# Fitting a nanobody to a DUF2158 protein

How can a binder cover greasy side chains while satisfying the charged and polar groups beside them? That is the problem posed by this site on a DUF2158 domain-containing protein from Paracoccaceae, where aromatic and aliphatic residues share β-strands with glutamates and arginines.

Target sequence: MKVELGSVVYLKSGGPLMTVEELGEHADARCAWFVDLAVQREWFALAALQPQDPPKAGVASPAKKVVK

Starting nanobody: QVQLVESGGGSVQAGGSLRLSCAASGSVSSIFAMGWFRQAPGKEREGVAALTIISGLPYYANSVKGRFTVSLDNAKNTVYLQMNSLKPEDTALYYCAALKKPEGGGSSRGGFDYWGQGTQVTVSA

Co-folded model of the target and the binder:
Amino acid sequence: MKVELGSVVYLKSGGPLMTVEELGEHADARCAWFVDLAVQREWFALAALQPQDPPKAGVASPAKKVVK
Amino acid sequence: QVQLVESGGGSVQAGGSLRLSCAASGSVSSIFAMGWFRQAPGKEREGVAALTIISGLPYYANSVKGRFTVSLDNAKNTVYLQMNSLKPEDTALYYCAALKKPEGGGSSRGGFDYWGQGTQVTVSA
Repeated sequence: MKVELGSVVYLKSGGPLMTVEELGEHADARCAWFVDLAVQREWFALAALQPQDPPKAGVASPAKKVVK
Repeated sequence: QVQLVESGGGSVQAGGSLRLSCAASGSVSSIFAMGWFRQAPGKEREGVAALTIISGLPYYANSVKGRFTVSLDNAKNTVYLQMNSLKPEDTALYYCAALKKPEGGGSSRGGFDYWGQGTQVTVSA
């Protein structure tokens, strides 16, 4: 998977799932996520990000990433 | 500018279910995430659930995990909150909110940018 606008990513070092909000000009991306429903935004180098498929919407299971 | 219209609030007994809806109109392409907040009398407003529009990635407060589900109908620009296994402590005024894409560069922090009028949810013991 490549990192694009709207990709779900996490830091290779670990951390929460984030959404790529903007791709930068210097091999970086601004990612957004939430802590206690407060928005967090930071720029990360693309090399530090691991892309992941987003959770499937419409699945009956409530197994959201924040359930834990 | 974005307008948010909530619906689906009401009264229900503990253990019951309700589904809230929030329809967005106006500059909807500027929205990055939509979410639900609630405020009970005498308490600070707290986040309940949110979903990023482009990725579908959901987020939940610990107090509602496993009971509430946020979802999106992109065709209608509408976000839903399915509330199951309701408890009296879920009683609150529920607000829909939208977070816009940031202006300019740099890190951005702050709360959600657009807010609905709120819809009351009352859960009786």

All structures and binding outcomes here are computational estimates, not measurements. Numbering runs sequentially along each chain, not by an antibody scheme, and residues are the binder's unless assigned to the target. Each mutant is built from and compared with the template, the best design so far. Only improvements carry forward.

## 1. Phe32 to Tyr, Ser55 to His

Do these changes affect how the nanobody binds?

Result: They seem to, as predicted binding weakens greatly. In the template, Phe32 in CDR1 rests against target Thr19, Glu21 and Ala32, while Ser55 in CDR2 hydrogen-bonds to that threonine. The mutant cannot be placed reliably, so its contacts are unknown.

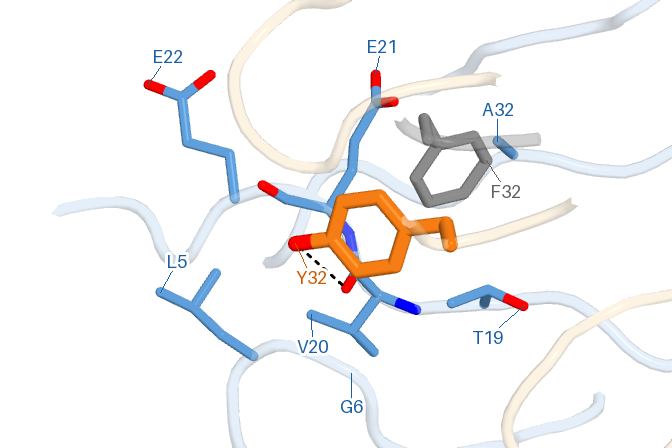
Phe32 to Tyr near target Thr19, Glu21 and Ala32, with the old side chain gray, the new one orange and target residues blue. Throughout, dashed lines are the polar contacts of just the one model drawn; only those that persist from model to model count as bonds in the text.

## 2. Phe32 to Lys, Gly110 to Met

How does this mutant compare with the template?

Result: It is predicted to underperform. Lysine removes the ring beside target Thr19, and methionine adds bulk where Gly110 in CDR3 only grazes target Val39. With no dependable structure, the cause stays open.

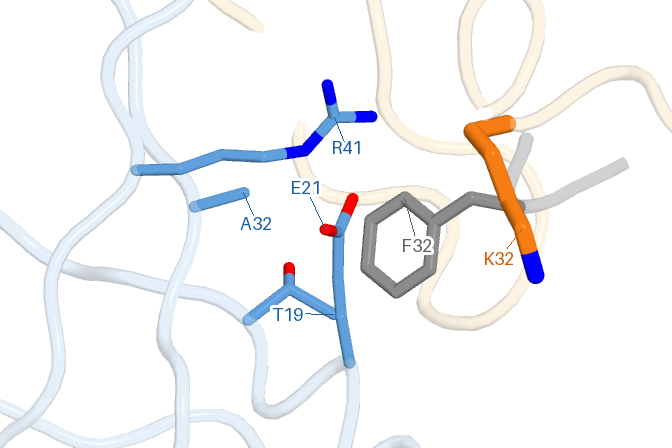
Phe32 to Lys near target Thr19, Glu21 and Ala32.

## 3. Tyr59 to Gln, Gly110 to Ser

Does this pair weaken or strengthen binding?

Result: It weakens predicted binding. Tyr59 hydrogen-bonds to the target's Leu17 backbone and lies against its Trp33 and Phe34. Losing that aromatic packing may matter, but the mutant's placement is uncertain and neither change is isolated.

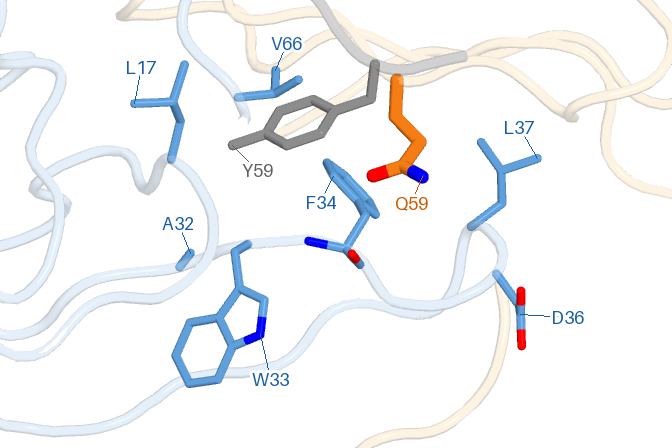
Tyr59 to Gln near target Leu17, Trp33 and Phe34.

## 4. Ser55 to Arg, Gly106 to Leu

Are these changes expected to enhance or reduce affinity?

Result: They are expected to reduce it. Both enlarge small residues, Ser55 at target Thr19 and Gly106 at the fringe of target Arg30 and Trp43. Crowding is plausible, though no trustworthy structure shows it.

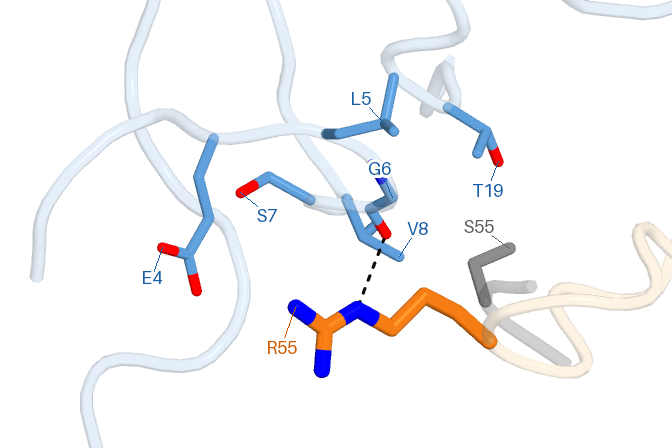
Ser55 to Arg near target Gly6, Val8 and Thr19.

## 5. Ser55 to Gln, Leu99 to Phe

Does this combination make a difference to binding?

Result: Apparently so, since modelled binding falls sharply. It replaces both the serine bonded to target Thr19 and the leucine nestled against target Phe34, Val39 and Arg41. Where the larger side chains settle is unresolved.

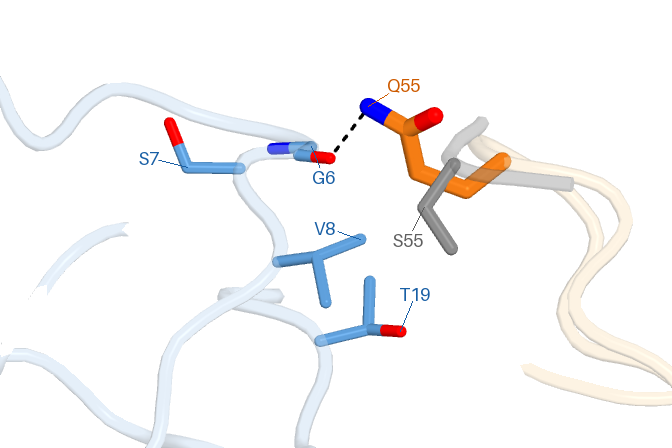
Ser55 to Gln near target Gly6, Ser7, Val8 and Thr19.

## 6. Ser55 to Gln

How does this change alone fare against the template?

Result: It is predicted to do worse. There is again no reliable structure, but glutamine may be too long to reproduce serine's bond to target Thr19. The milder loss suggests that Leu99 to Phe adds harm in mutant 5.

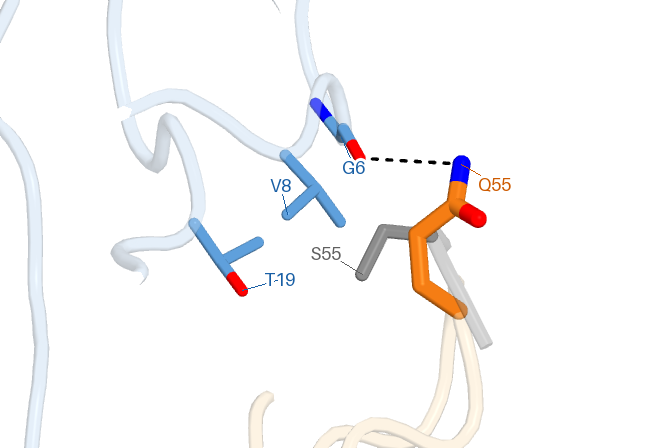
Ser55 to Gln near target Gly6, Val8 and Thr19.

## 7. Ser108 to Gly

Does removing this side chain weaken or strengthen binding?

Result: It strengthens predicted binding, and the mutant becomes the template. Serine's hydrogen bond to target Arg41 gives way to one between the two backbones, perhaps because glycine lets this loop settle differently. Ala50 and Arg109 gain contact with target Phe34 and Ala38 respectively, while Tyr60 leaves target Lys64.

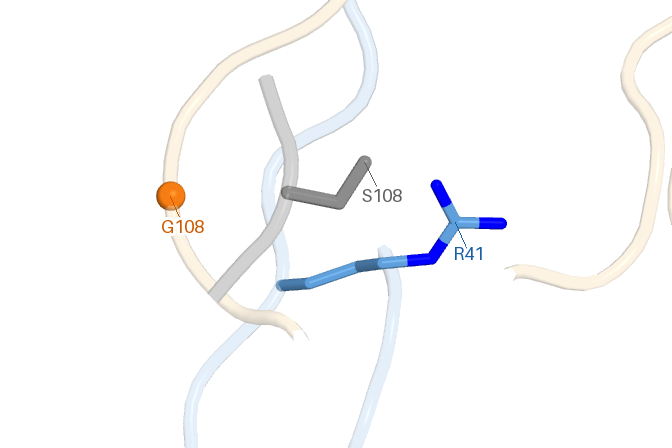
Ser108 to Gly near target Arg41, with the old binder laid onto the new pose.

## 8. Leu51 to Ile, Pro102 to Ala

Should this pair raise or lower affinity?

Result: It is expected to raise it, and both changes join the template. Pro102 lies against target Glu21, Arg30 and Arg41; Ala102 keeps the last contact and hydrogen-bonds to the other two through its backbone. Alanine has the amide hydrogen that proline lacks, which may help. Neither residue at 51 touches the target steadily, but an indirect contribution remains possible.

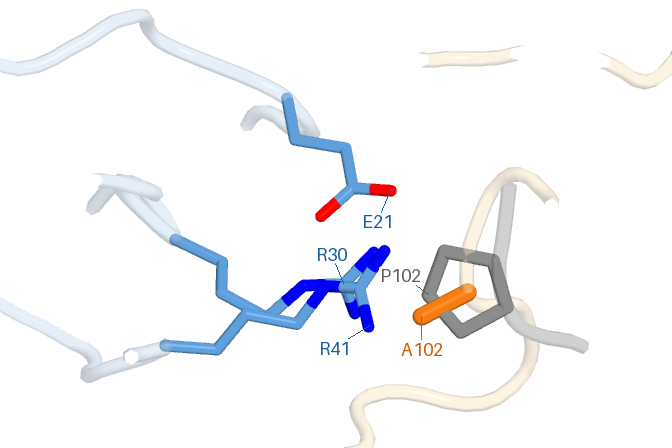
Pro102 to Ala near target Glu21, Arg30 and Arg41.

## 9. Ala102 to Pro, Gly108 to Ser

Do these reversions affect binding?

Result: They seem to, with a large predicted loss. The backbone bonds from 102 to target Glu21 and Arg30 disappear, as does the backbone pairing of 108 with target Arg41. New contacts, including a salt bridge from Arg109 to target Glu42, evidently do not compensate, nor does the retained Ile51.

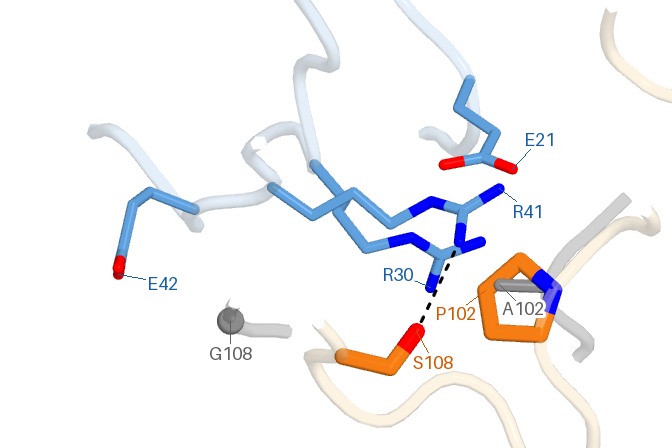
Ala102 to Pro and Gly108 to Ser near target Glu21, Arg30, Arg41 and Glu42.

## 10. Phe32 to Leu, Ser55 to Gly

How do these smaller residues compare with the template's?

Result: They are predicted to perform far worse. Leu32 touches target Glu21 but no longer target Thr19 or Ala32, and Gly55 loses serine's hydrogen bond. Both withdraw from target Thr19, so either could be responsible.

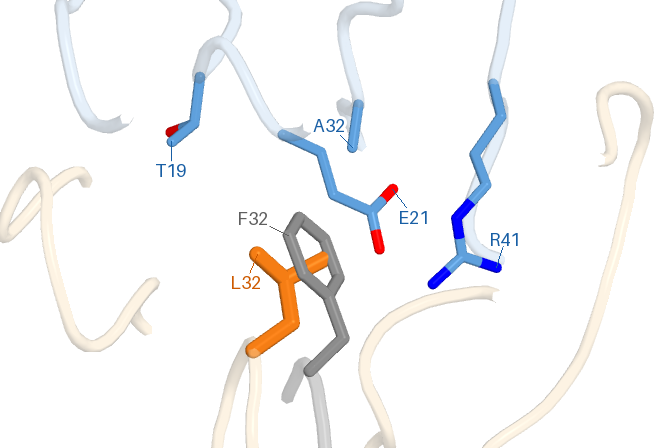
Phe32 to Leu near target Thr19, Glu21 and Ala32.

## 11. Leu57 to Ile, Arg109 to Val

Do these changes weaken or strengthen binding?

Result: They greatly weaken modelled binding. Ile57 keeps leucine's contacts with target Val8, Leu17 and Met18, whereas Val109 loses arginine's with target Ala38 and Gln40. Gly105 also loses its backbone bond to target Trp43, suggesting a disturbed CDR3, though neither change is tested alone.

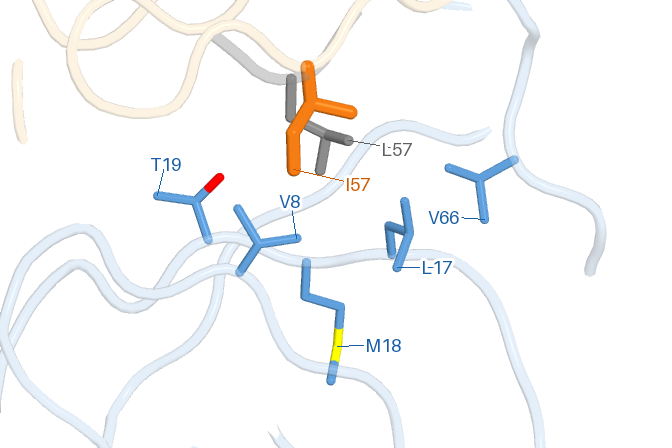
Leu57 to Ile near target Val8, Leu17 and Met18.

## 12. Pro58 to Gly, Tyr59 to Leu

Is this pair expected to enhance or reduce affinity?

Result: It is expected to reduce it substantially. Leu59 still meets target Phe34 but lacks tyrosine's hold on target Leu17 and Trp33, and both Ala33 and Ala50 leave target Phe34. Pro58 has little contact to lose, though glycine might loosen CDR2.

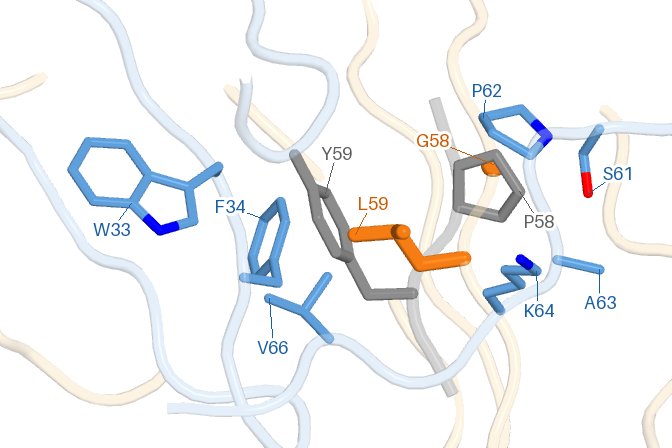
Pro58 to Gly and Tyr59 to Leu near target Trp33, Phe34 and Pro62.

## 13. Ser55 to Pro, Arg109 to Pro

Do these prolines alter binding?

Result: They appear to, as predicted binding drops steeply. Pro55 trades the bond to target Thr19 for contact with target Val8, and Pro109 loses target Ala38 and Gln40. Neighbouring contacts go too, suggesting that proline's rigidity reshapes one or both loops.

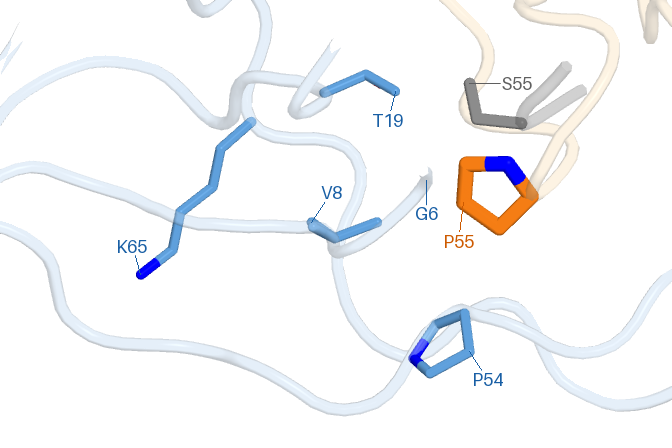
Ser55 to Pro near target Gly6, Val8 and Thr19.

## 14. Ile54 to Tyr, Ser55 to His

How does this mutant measure up to the template?

Result: It is predicted to fall short. Tyr54 covers target Leu5 and Gly6 as isoleucine does. His55 bonds to the target's Gly6 backbone instead of its Thr19 and touches its Val8 and Pro54, while Leu57 loses target Val8. Histidine may be crowding its neighbour.

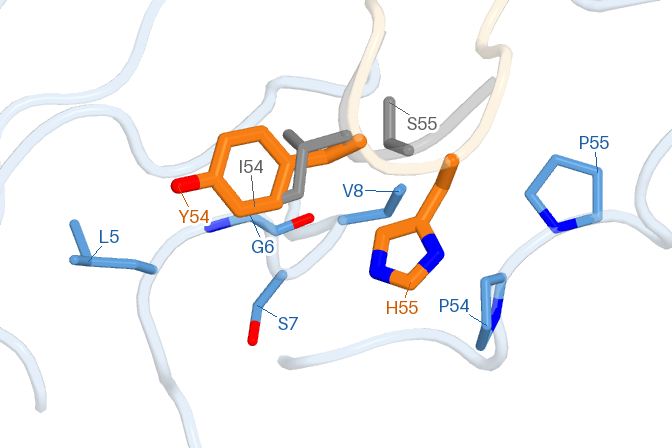
Ile54 to Tyr and Ser55 to His near target Leu5, Gly6 and Val8, with the old binder laid onto the new pose.

## 15. Phe32 to His, Leu57 to Val

Does this combination weaken or strengthen binding?

Result: It weakens computed binding severely. His32 keeps phenylalanine's partners but is more polar, and the shorter Val57 retains target Val8 while losing target Leu17 and Met18. Either could erode hydrophobic packing.

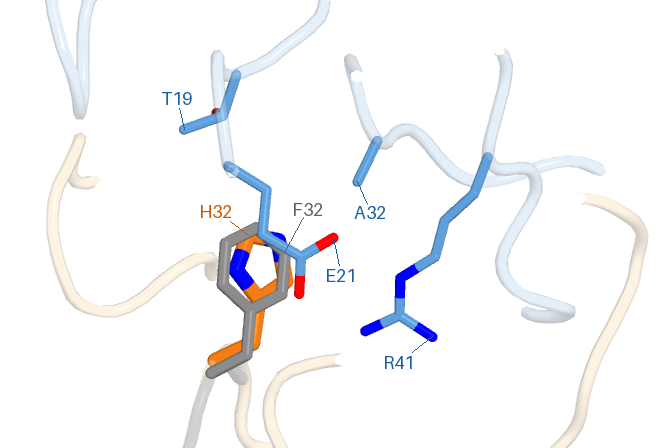
Phe32 to His near target Thr19, Glu21 and Ala32.

## 16. Thr52 to Ile, Gly108 to Val

Should these changes raise or lower affinity?

Result: They are expected to do neither, so the template stays. Ile52 keeps target Thr19 and adds target Phe34, and Arg109 forms a salt bridge with target Glu42. Val108 loses the backbone bond to target Arg41, and Leu57 and Gly105 also lose contacts. Gains and losses may cancel.

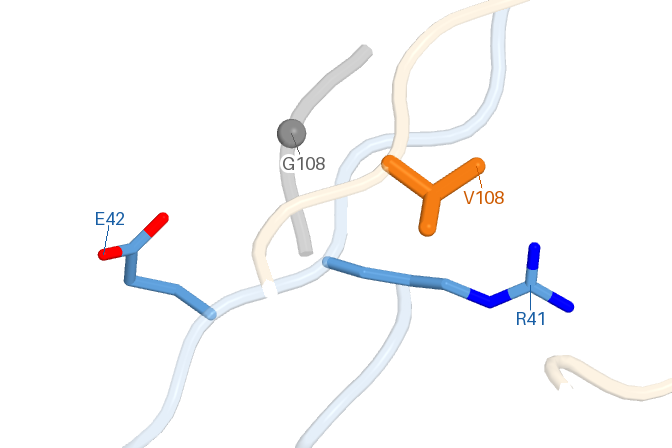
Gly108 to Val near target Arg41 and Glu42.

## 17. Gly108 to Ser, Phe112 to Trp

Does this pair affect binding?

Result: It does not appear to in the predictions, and neither change is kept. Here Ser108 preserves the backbone pairing with target Arg41, so that bond does not require glycine. Trp112 stays on target Phe34 and adds a bond to the target's Leu37 backbone, while Ala50, Ser107 and Arg109 lose contacts.

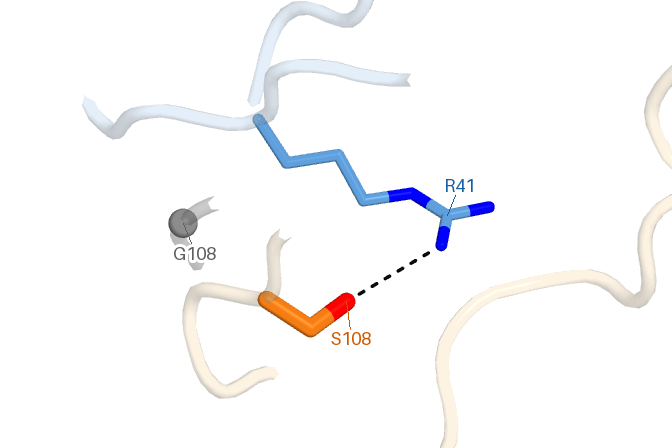
Gly108 to Ser near target Arg41, with the old binder laid onto the new pose.

## 18. Thr52 to Val, Gly105 to Ala

How does this mutant compare with the template?

Result: It is predicted to outperform it, and both changes are kept. Val52 still touches target Thr19, and Ala105 retains the backbone bond to target Trp43. Tyr60 gains target Val67 and the Gly104 backbone bonds to target Arg30, while Ser107 leaves target Glu42. Valine may be easier to bury, or alanine may steady the loop; the contacts do not decide.

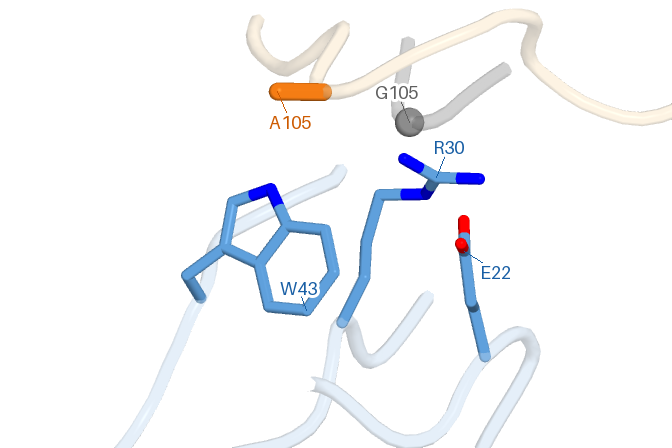
Gly105 to Ala near target Glu22, Arg30 and Trp43.

## What this target wants

Mutant 18 is the best design, predicted to bind far better than the start. It carries Leu51 to Ile, Thr52 to Val, Pro102 to Ala, Gly105 to Ala and Ser108 to Gly.

Final sequence: QVQLVESGGGSVQAGGSLRLSCAASGSVSSIFAMGWFRQAPGKEREGVAAIVIISGLPYYANSVKGRFTVSLDNAKNTVYLQMNSLKPEDTALYYCAALKKAEGAGSGRGGFDYWGQGTQVTVSA

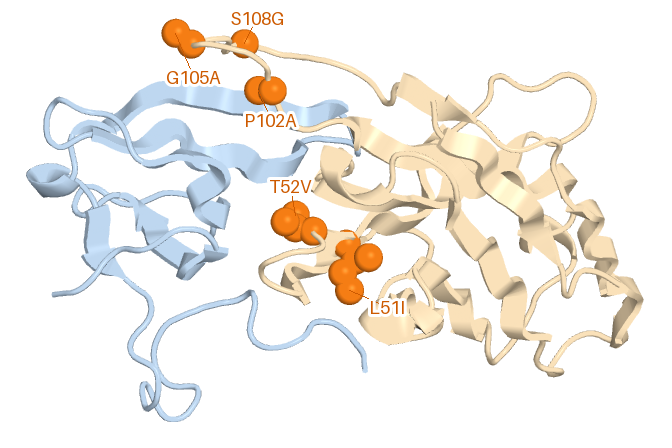
The final complex, with the target pale blue, the binder pale orange and side chains that differ from the start as orange spheres.

Around target Thr19, the predictions favor a nonpolar ring at binder position 32, valine at 52 and a small hydrogen-bonding serine at 55. They favor Leu57 across target Val8, Leu17 and Met18, and Tyr59 for both its ring and its hydroxyl. Ala33, Ala50, Leu99 and Phe112 give target Phe34 nonpolar surroundings.

In CDR3, they favor small residues at 102, 104 to 106, 108 and 110, whose backbones bond to target Glu21, Arg30, Val39, Arg41 and Trp43, with the long Arg109 lying against target Ala38 and Gln40.

They disfavor proline at 102, bulk or loss of the hydroxyl at 55, polar or smaller residues at 32, and shorter side chains at 57, 59 and 109. Most of these preferences are inferred from paired changes; only Ser55 to Gln and Ser108 to Gly are tested alone.